# Mutational analysis of a minibinder against a Bacillota acyl-CoA hydrolase

An arginine stood out in the binding site on the target, an acyl-CoA hydrolase from Bacillota, meeting the starting 65-residue minibinder through a salt bridge, hydrogen bonding and side-chain packing. A binder loop ran alongside the segment bearing this arginine, while the binder's first helix covered the adjoining surface.

Target sequence: MMKDTITFRYRMSDRDVFYGGGVVNGARSITLMEDAAKRLMAKTFGNTGRCVEVKKVRLYTPCFAGDYMEYIAGIRKQEGNKVLIEVRSFKIIEVPTDPPYPSSIDVLENPPLSTVVQFWYEY

Starting binder: DEAERAAIMAALRNEYYDLLALLPAKQGGKPVEVDLTIPYDGVTDAEIEEIREEIRKVREEIAKQ

Computed backbone of the complex, before any changes:
């Protein structure tokens, strides 16, 4: 039987940037990943559950305003009513630095992993 | 009280994530790996101090440029 997953995409806007350099706020990224985890809980168990703790954070590629991110949440393991969810984010579309047209975007064929987070949930 | 500790931890982890997100861009794309467990429930004073120390370390790392 195939495991349930949640996948969604989100465009980063200027409202998601607080610090200099155009880097999207880390807290904003984690919030979106937590939303993916809650959606997975609702889909799999009919209950959004309660996040108990963050276990692991890995940050690889920064994301910037204008980037399109993809978030994929899946279950790593379950111990009774405790569920370990891992969420991965990927940068799938970016605004090119030297666009041939004003509205040009780059669709990345091999989207880089941006962030990995593991959450423990209880339901 | 426990509600106050939870609110303090929520603010601290947001600051921590924001600072961590800056490191890859500042370090030429070097991955950042954190194994610190960050509780949402039952937050203790010791856990608050641990994340404050981690924040201090990240701020020092950012300043090294």
């Amino acid at each position: 039987m195939m495991k349930d997953t949640i996948t969604f995409r989100y465009r980063m806007s200027d409202r998601d940037v607080f610090y200099g350099g155009g880097v999207v706020n880390g807290a904003r990224s984690i919030t979106l990943m937590e939303d993916a985890a809650k959606r997975l809980m609702a889909k799999t168990f009919g209950n959004t559950g309660r996040c108990v703790e963050v276990k692991k954070v890995r940050l690889y590629t920064p994301c910037f305003a204008g980037d399109y991110m993809e978030y994929i949440a899946g279950i790593r393991k379950q111990e009774g009513n405790k569920v370990l969810i891992e969420v991965r984010s990927f940068k799938i579309i970016e605004v090119p630095t030297d666009p041939p047209y004003p509205s040009s975007i780059d669709v990345l064929e091999n989207p880089p992993l941006s962030t990995v987070v593991q959450f423990w949930y209880e339901y | 009280d426990e509600a106050e500790r939870a609110a303090i931890m929520a603010a601290l982890r947001n600051e921590y994530y924001d600072l961590l997100a800056l490191l890859p861009a500042k370090q030429g794309g070097k991955p950042v790996e954190v194994d610190l467990t960050i509780p949402y429930d039952g937050v203790t004073d010791a856990e608050i101090e641990e994340i404050r120390e981690e924040i201090r370390k990240v701020r020092e790392e950012i300043a090294k440029q």

All structures and binding effects described here were predicted computationally, and none is an experimental observation. Each step compared a binder mutation with the parent sequence, meaning the best design up to that point.

## 1. V34Y

V34Y, in the binder loop, was predicted to be deleterious. Tyrosine kept the backbone pairing with target V57 but lost the hydrogen bond to target R58. The binder's D35 also lost its salt bridge to R58, and its V32 no longer rested on target L59, suggesting that the large ring displaced the loop.

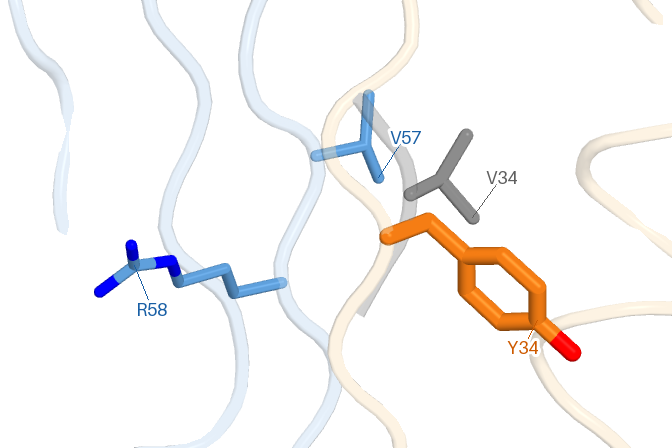
V34Y beside target V57 and R58, with the old side chain in gray, the new one in orange and target residues in blue. Only one of the repeated predictions is pictured each time, with dashes for its possible hydrogen bonds; the text counts only contacts that most of the models share.

## 2. I38M

The loop mutation I38M was predicted to be neutral and was not retained. Methionine preserved the backbone hydrogen bond with target V54 and added side-chain contact there, while binder Y40 lost its packing against target E34. These changes may have offset each other.

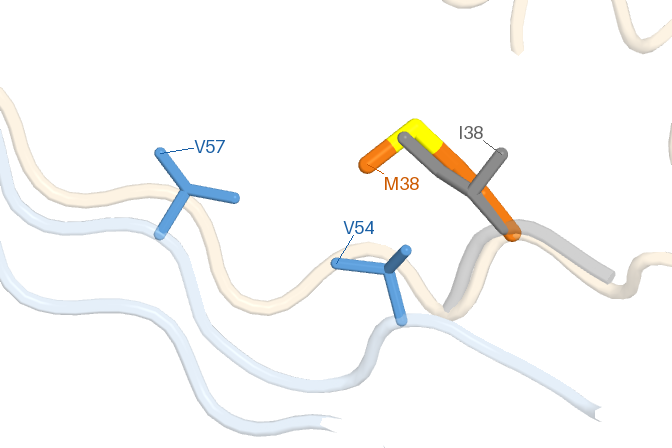
I38M with target V54 and V57.

## 3. A21S

A21S, in the first helix, left predicted binding about the same and was set aside. Alanine had only grazed target V23, V24, G26 and L59, whereas serine hydrogen-bonded to the G26 backbone. That bond perhaps just repaid the cost of removing water from the hydroxyl.

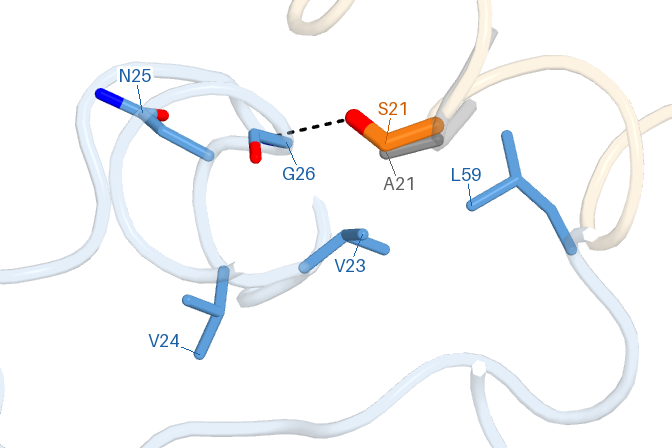
A21S among target V23, V24, N25, G26 and L59.

## 4. Y40K

The loop variant Y40K was expected to be a weaker binder. Tyrosine had hydrogen-bonded to target E34, paired with the backbone of target V52, and lain against E34 and the strand from C51 to V54. Lysine retained only the C51 contact, probably because a flexible, charged chain could not replace a broad ring with a polar tip.

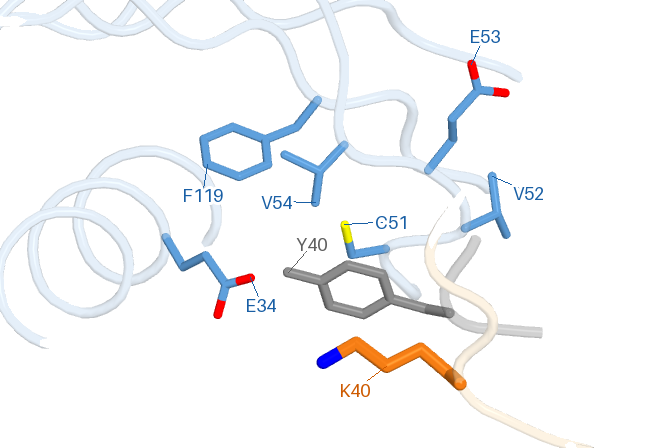
Y40K with target E34, C51 to V54, and F119.

## 5. G29A

A neutral effect was predicted for G29A, so the parent sequence stood. Glycine and alanine both merely brushed target Y60, and this peripheral loop position apparently had room for a methyl group.

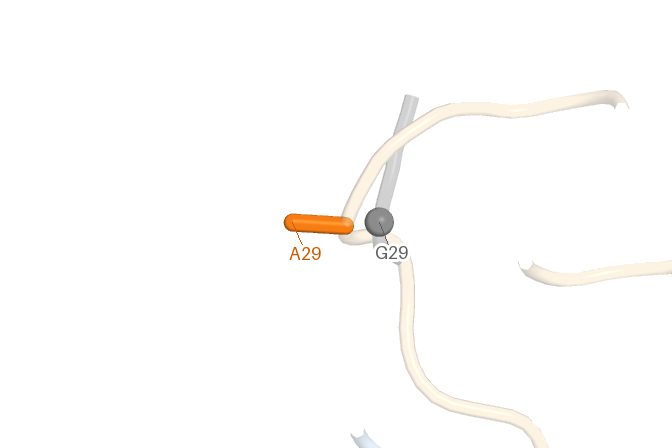
G29A, with no target residue near enough to be drawn.

## 6. T37L

T37L was predicted to be neutral and was not carried forward. In the loop, threonine had leaned on target E53, whereas leucine leaned on target K55, apparently an even exchange.

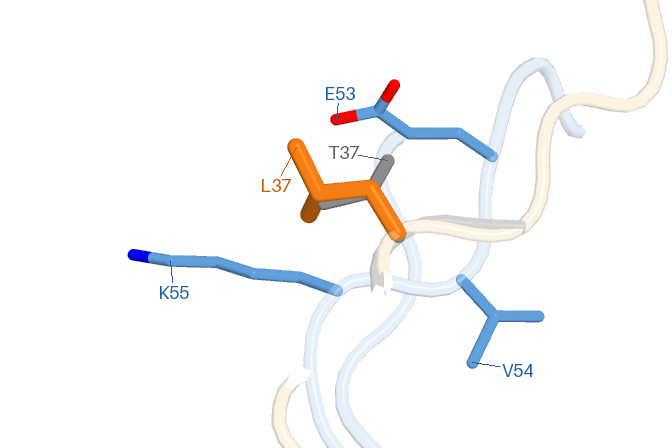
T37L beside target E53, V54 and K55.

## 7. T37Y

With T37Y, the design was expected to be a weaker binder. Tyrosine kept the contact with target E53, and binder L36 gained a backbone hydrogen bond with target K55, but binder Y40 lost its packing against target E34. That loss had been tolerated in step 2, so the contacts did not fully explain the decline.

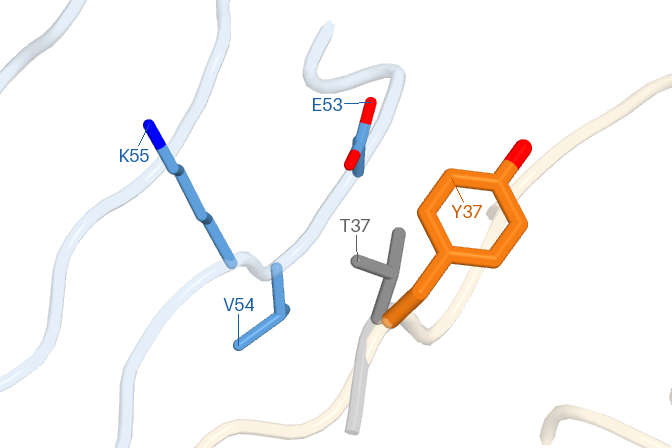
T37Y beside target E53, V54 and K55.

## 8. Y40G

Y40G was predicted to be deleterious. The variant could not be placed reliably on the target, leaving its contacts unknown. Together with Y40K, this suggested that the tyrosine anchored the loop between target E34 and the neighboring strand.

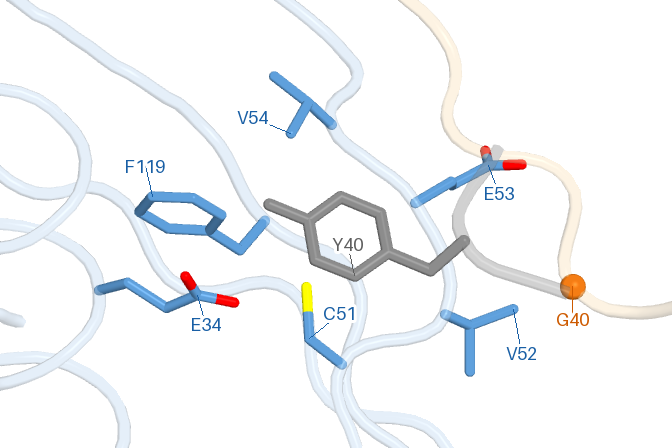
Y40G laid onto the parent's pose, with target E34, C51 to V54, and F119.

## 9. V32E

The prediction for V32E, in the loop, was a weaker binder. Valine had engaged target L59 through both backbone pairing and nonpolar contact. Glutamate lost both and only skimmed target R58, while binder Y40 lost its packing against target E34. A charged group probably made a poor partner for the leucine.

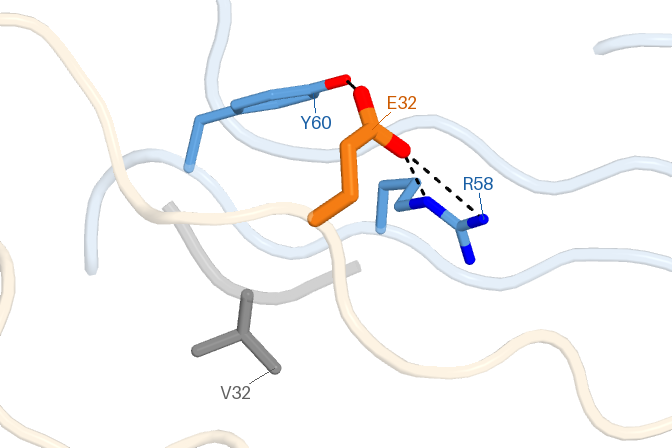
V32E near target R58 and Y60, with the old binder laid onto the new pose.

## 10. D41I

D41I was predicted to be beneficial and entered the parent sequence. The loop gave up a salt bridge with target R50 for a backbone hydrogen bond and side-chain contact with target V52. Isoleucine favors extended backbones, and closer pairing with the target strand plausibly outweighed the lost charge pair.

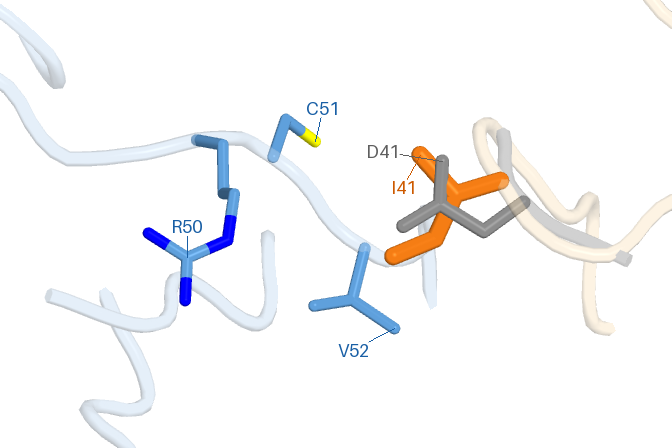
D41I with target R50, C51 and V52.

## 11. L36F

L36F had a neutral predicted effect and was not kept. Leucine and phenylalanine alike made only marginal contact with target V54 and K55, suggesting that this loop side chain contributed little to the interface.

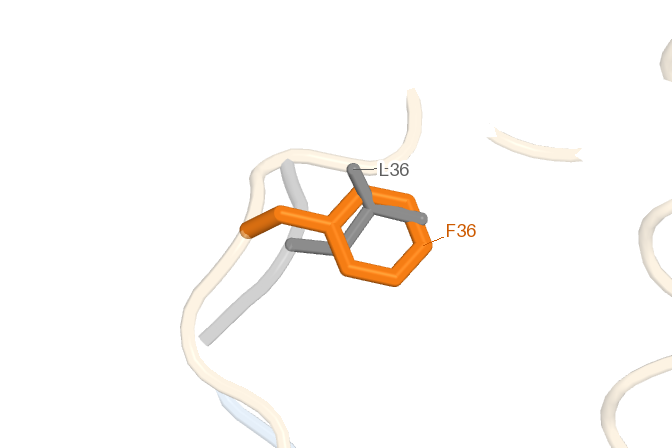
L36F, with no target residue close enough to be shown.

## 12. Y17L

Y17L, in the first helix, was expected to give a stronger binder and was carried forward with D41I. Leucine kept the tyrosine's contacts with target G26 and I30 but not A27, and binder I38 gained contact with target V54. The smaller nonpolar side chain may have let helix and loop settle more closely onto the target.

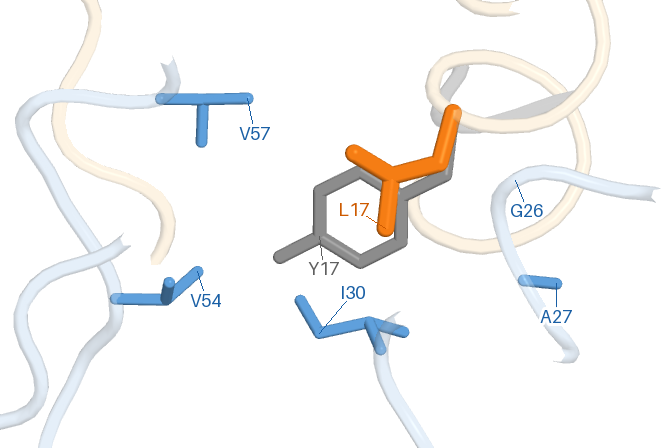
Y17L with target G26, A27, I30, V54 and V57.

## 13. N14L

N14L was predicted to be strongly deleterious. Asparagine, in the first helix, had rested against target A27, and no reliable binding arrangement emerged for the leucine variant. A small polar residue may matter here, although its modest contact did not explain so large an effect.

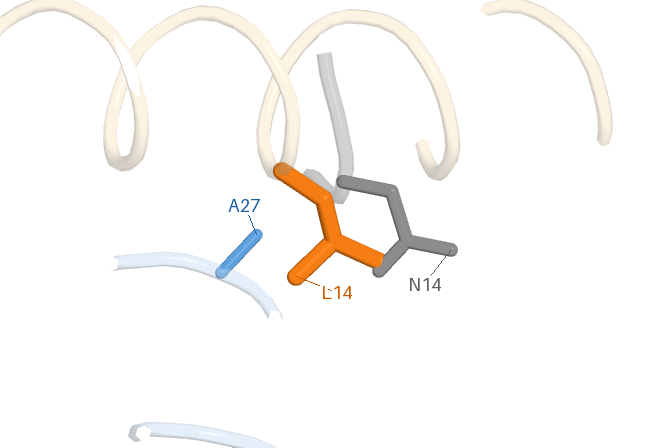
N14L beside target A27.

## 14. G29D

A weaker binder was expected from G29D. Aspartate, like glycine, scarcely reached target Y60, so the contacts offered no explanation. Since alanine had been tolerated, the charge or shape of aspartate was a likelier cause than the loss of glycine's flexibility.

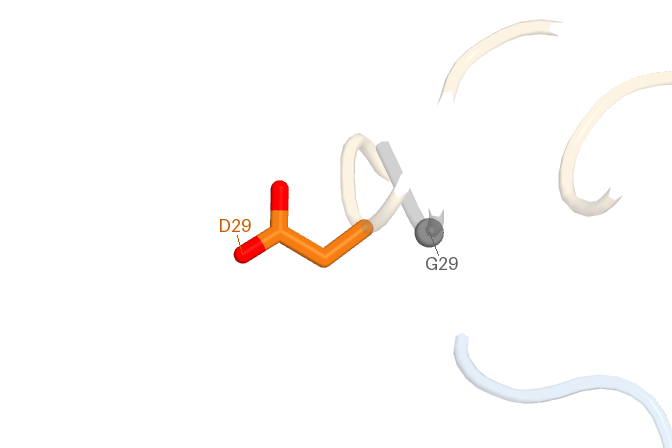
G29D, with no target residue within drawing range.

## 15. V34M

V34M was predicted to be deleterious. Methionine preserved valine's backbone pairing and packing with target V57, and the hydrogen bond to target R58, so no lost contact accounted for the result. As tyrosine had also been unfavorable, the compact, β-branched valine may have better supported the extended loop.

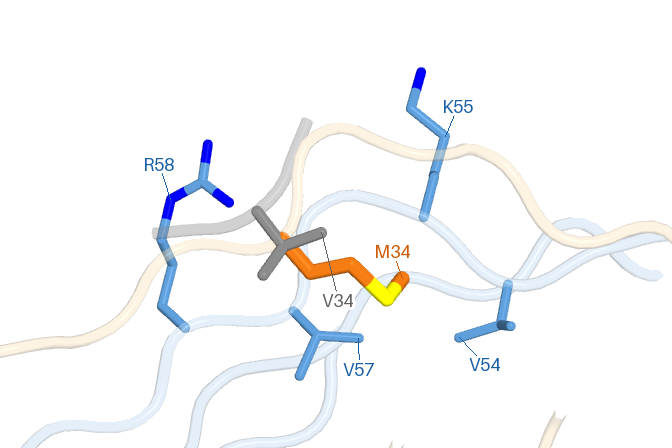
V34M with target V54, K55, V57 and R58.

## 16. P24N

P24N, in the first helix, was predicted to be strongly beneficial and joined the parent sequence. Asparagine kept proline's contact with target L59 and added a hydrogen bond to the backbone of target Y60. Binder A25 gained contact with target V23, and binder E33 now lay against Y60 and hydrogen-bonded to it. The amide, perhaps helped by the release of proline's backbone constraint, appeared to seat this whole region better.

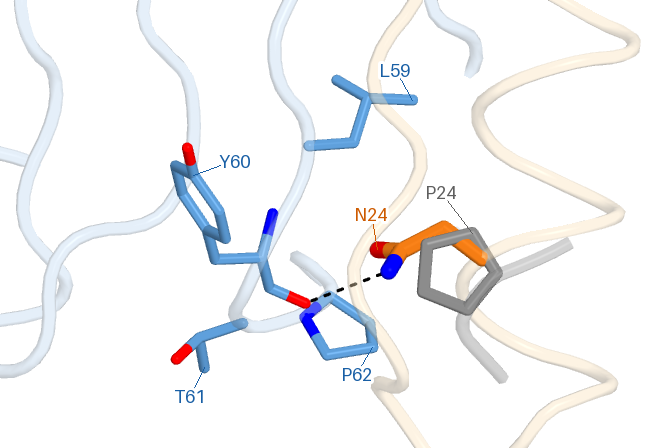
P24N beside target L59, Y60, T61 and P62.

## 17. N24W

The N24W variant was expected to be a much weaker binder. Tryptophan kept the hydrogen bond to target Y60 and spread across target L59 to P62 and T115. Binder L22 gained contact with target F18, while binder A25 lost target P62. The wider contact did not explain the decline, though accommodating the bulky indole may have strained the interface.

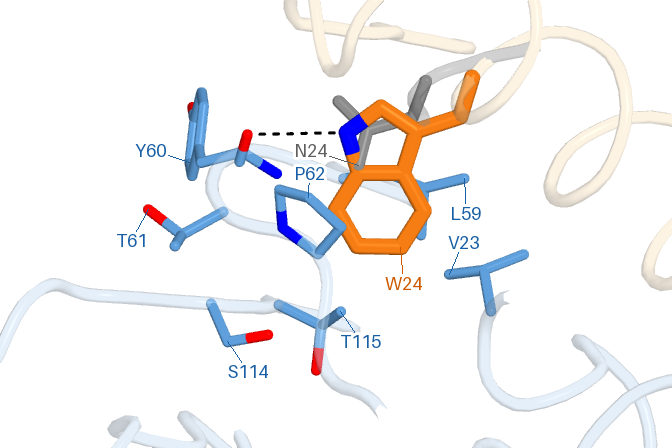
N24W with target V23, L59 to P62, S114 and T115.

## 18. T37H

T37H was predicted to be strongly deleterious. Threonine had by now touched both target E53 and K55, whereas histidine engaged only E53, adding a hydrogen bond. Binder L36 gained backbone pairing with K55, but binder I38 lost its packing against target V54 and binder I41 its backbone bond with target V52. Tyrosine had produced the same L36 pairing, suggesting that aromatic rings here shifted the loop unfavorably.

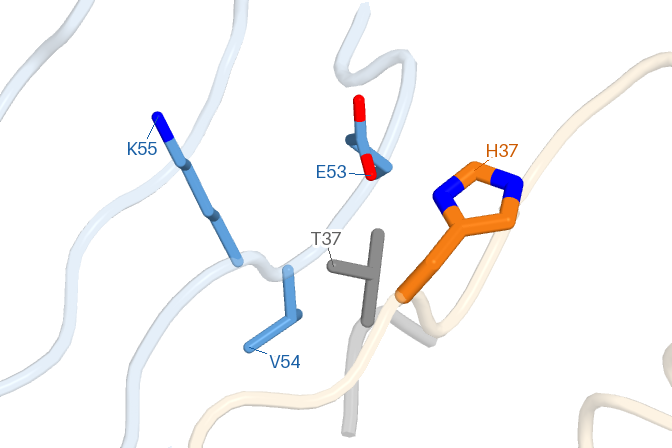
T37H beside target E53, V54 and K55.

## 19. N24H

N24H was predicted to be neutral, and asparagine was retained. Histidine lay along target L59 to P62 and hydrogen-bonded to the backbone of target T61 instead of Y60. The binder's A25 and E33 lost their packing against target P62 and Y60, respectively. A moderately sized polar side chain could apparently use either backbone site.

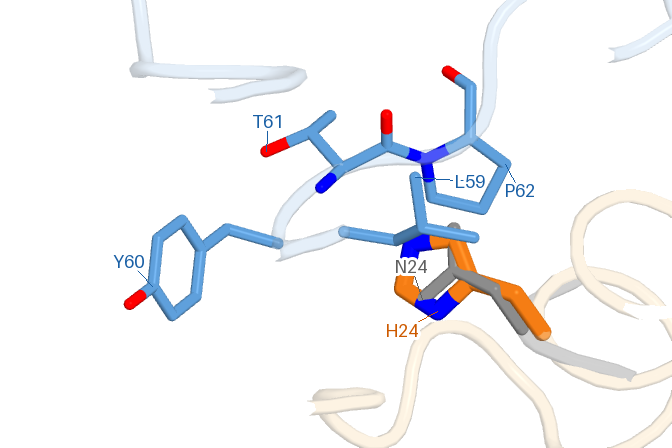
N24H beside target L59, Y60, T61 and P62.

## Final design and target preferences

The best design combined Y17L+P24N+D41I and was expected to be a much stronger binder than the starting sequence, with a confidently predicted interface.

Final binder: DEAERAAIMAALRNEYLDLLALLNAKQGGKPVEVDLTIPYIGVTDAEIEEIREEIRKVREEIAKQ

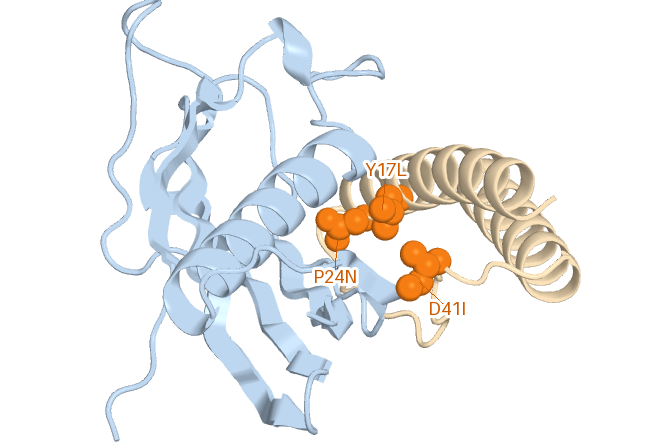
The final complex, with the target in pale blue, the binder in pale orange and side chains that differ from the start as orange spheres.

The predictions favored an extended binder loop whose positions 32, 34, 38, 40 and 41 paired with the target backbone between V52 and L59. The preferred side chains were valine at 32 and 34, isoleucine at 41, and tyrosine at 40, where it reached target E34. Isoleucine or methionine served at 38, and threonine or leucine at 37.

On the binder helix, they favored leucine at 17 against target G26 and I30, asparagine at 14, and asparagine or histidine at 24 to bond with the target backbone at Y60 or T61. Binder D18 hydrogen-bonded to the backbone of target G26 and A27 but was never varied.

The predictions argued against aromatic rings at binder position 37, larger residues at 34, tryptophan or proline at 24, acidic residues at 29 and 32, leucine at 14, and loss of the ring at 40. Overall, they favored side chains that preserved backbone pairing, and extra contact alone was no assurance of a predicted gain.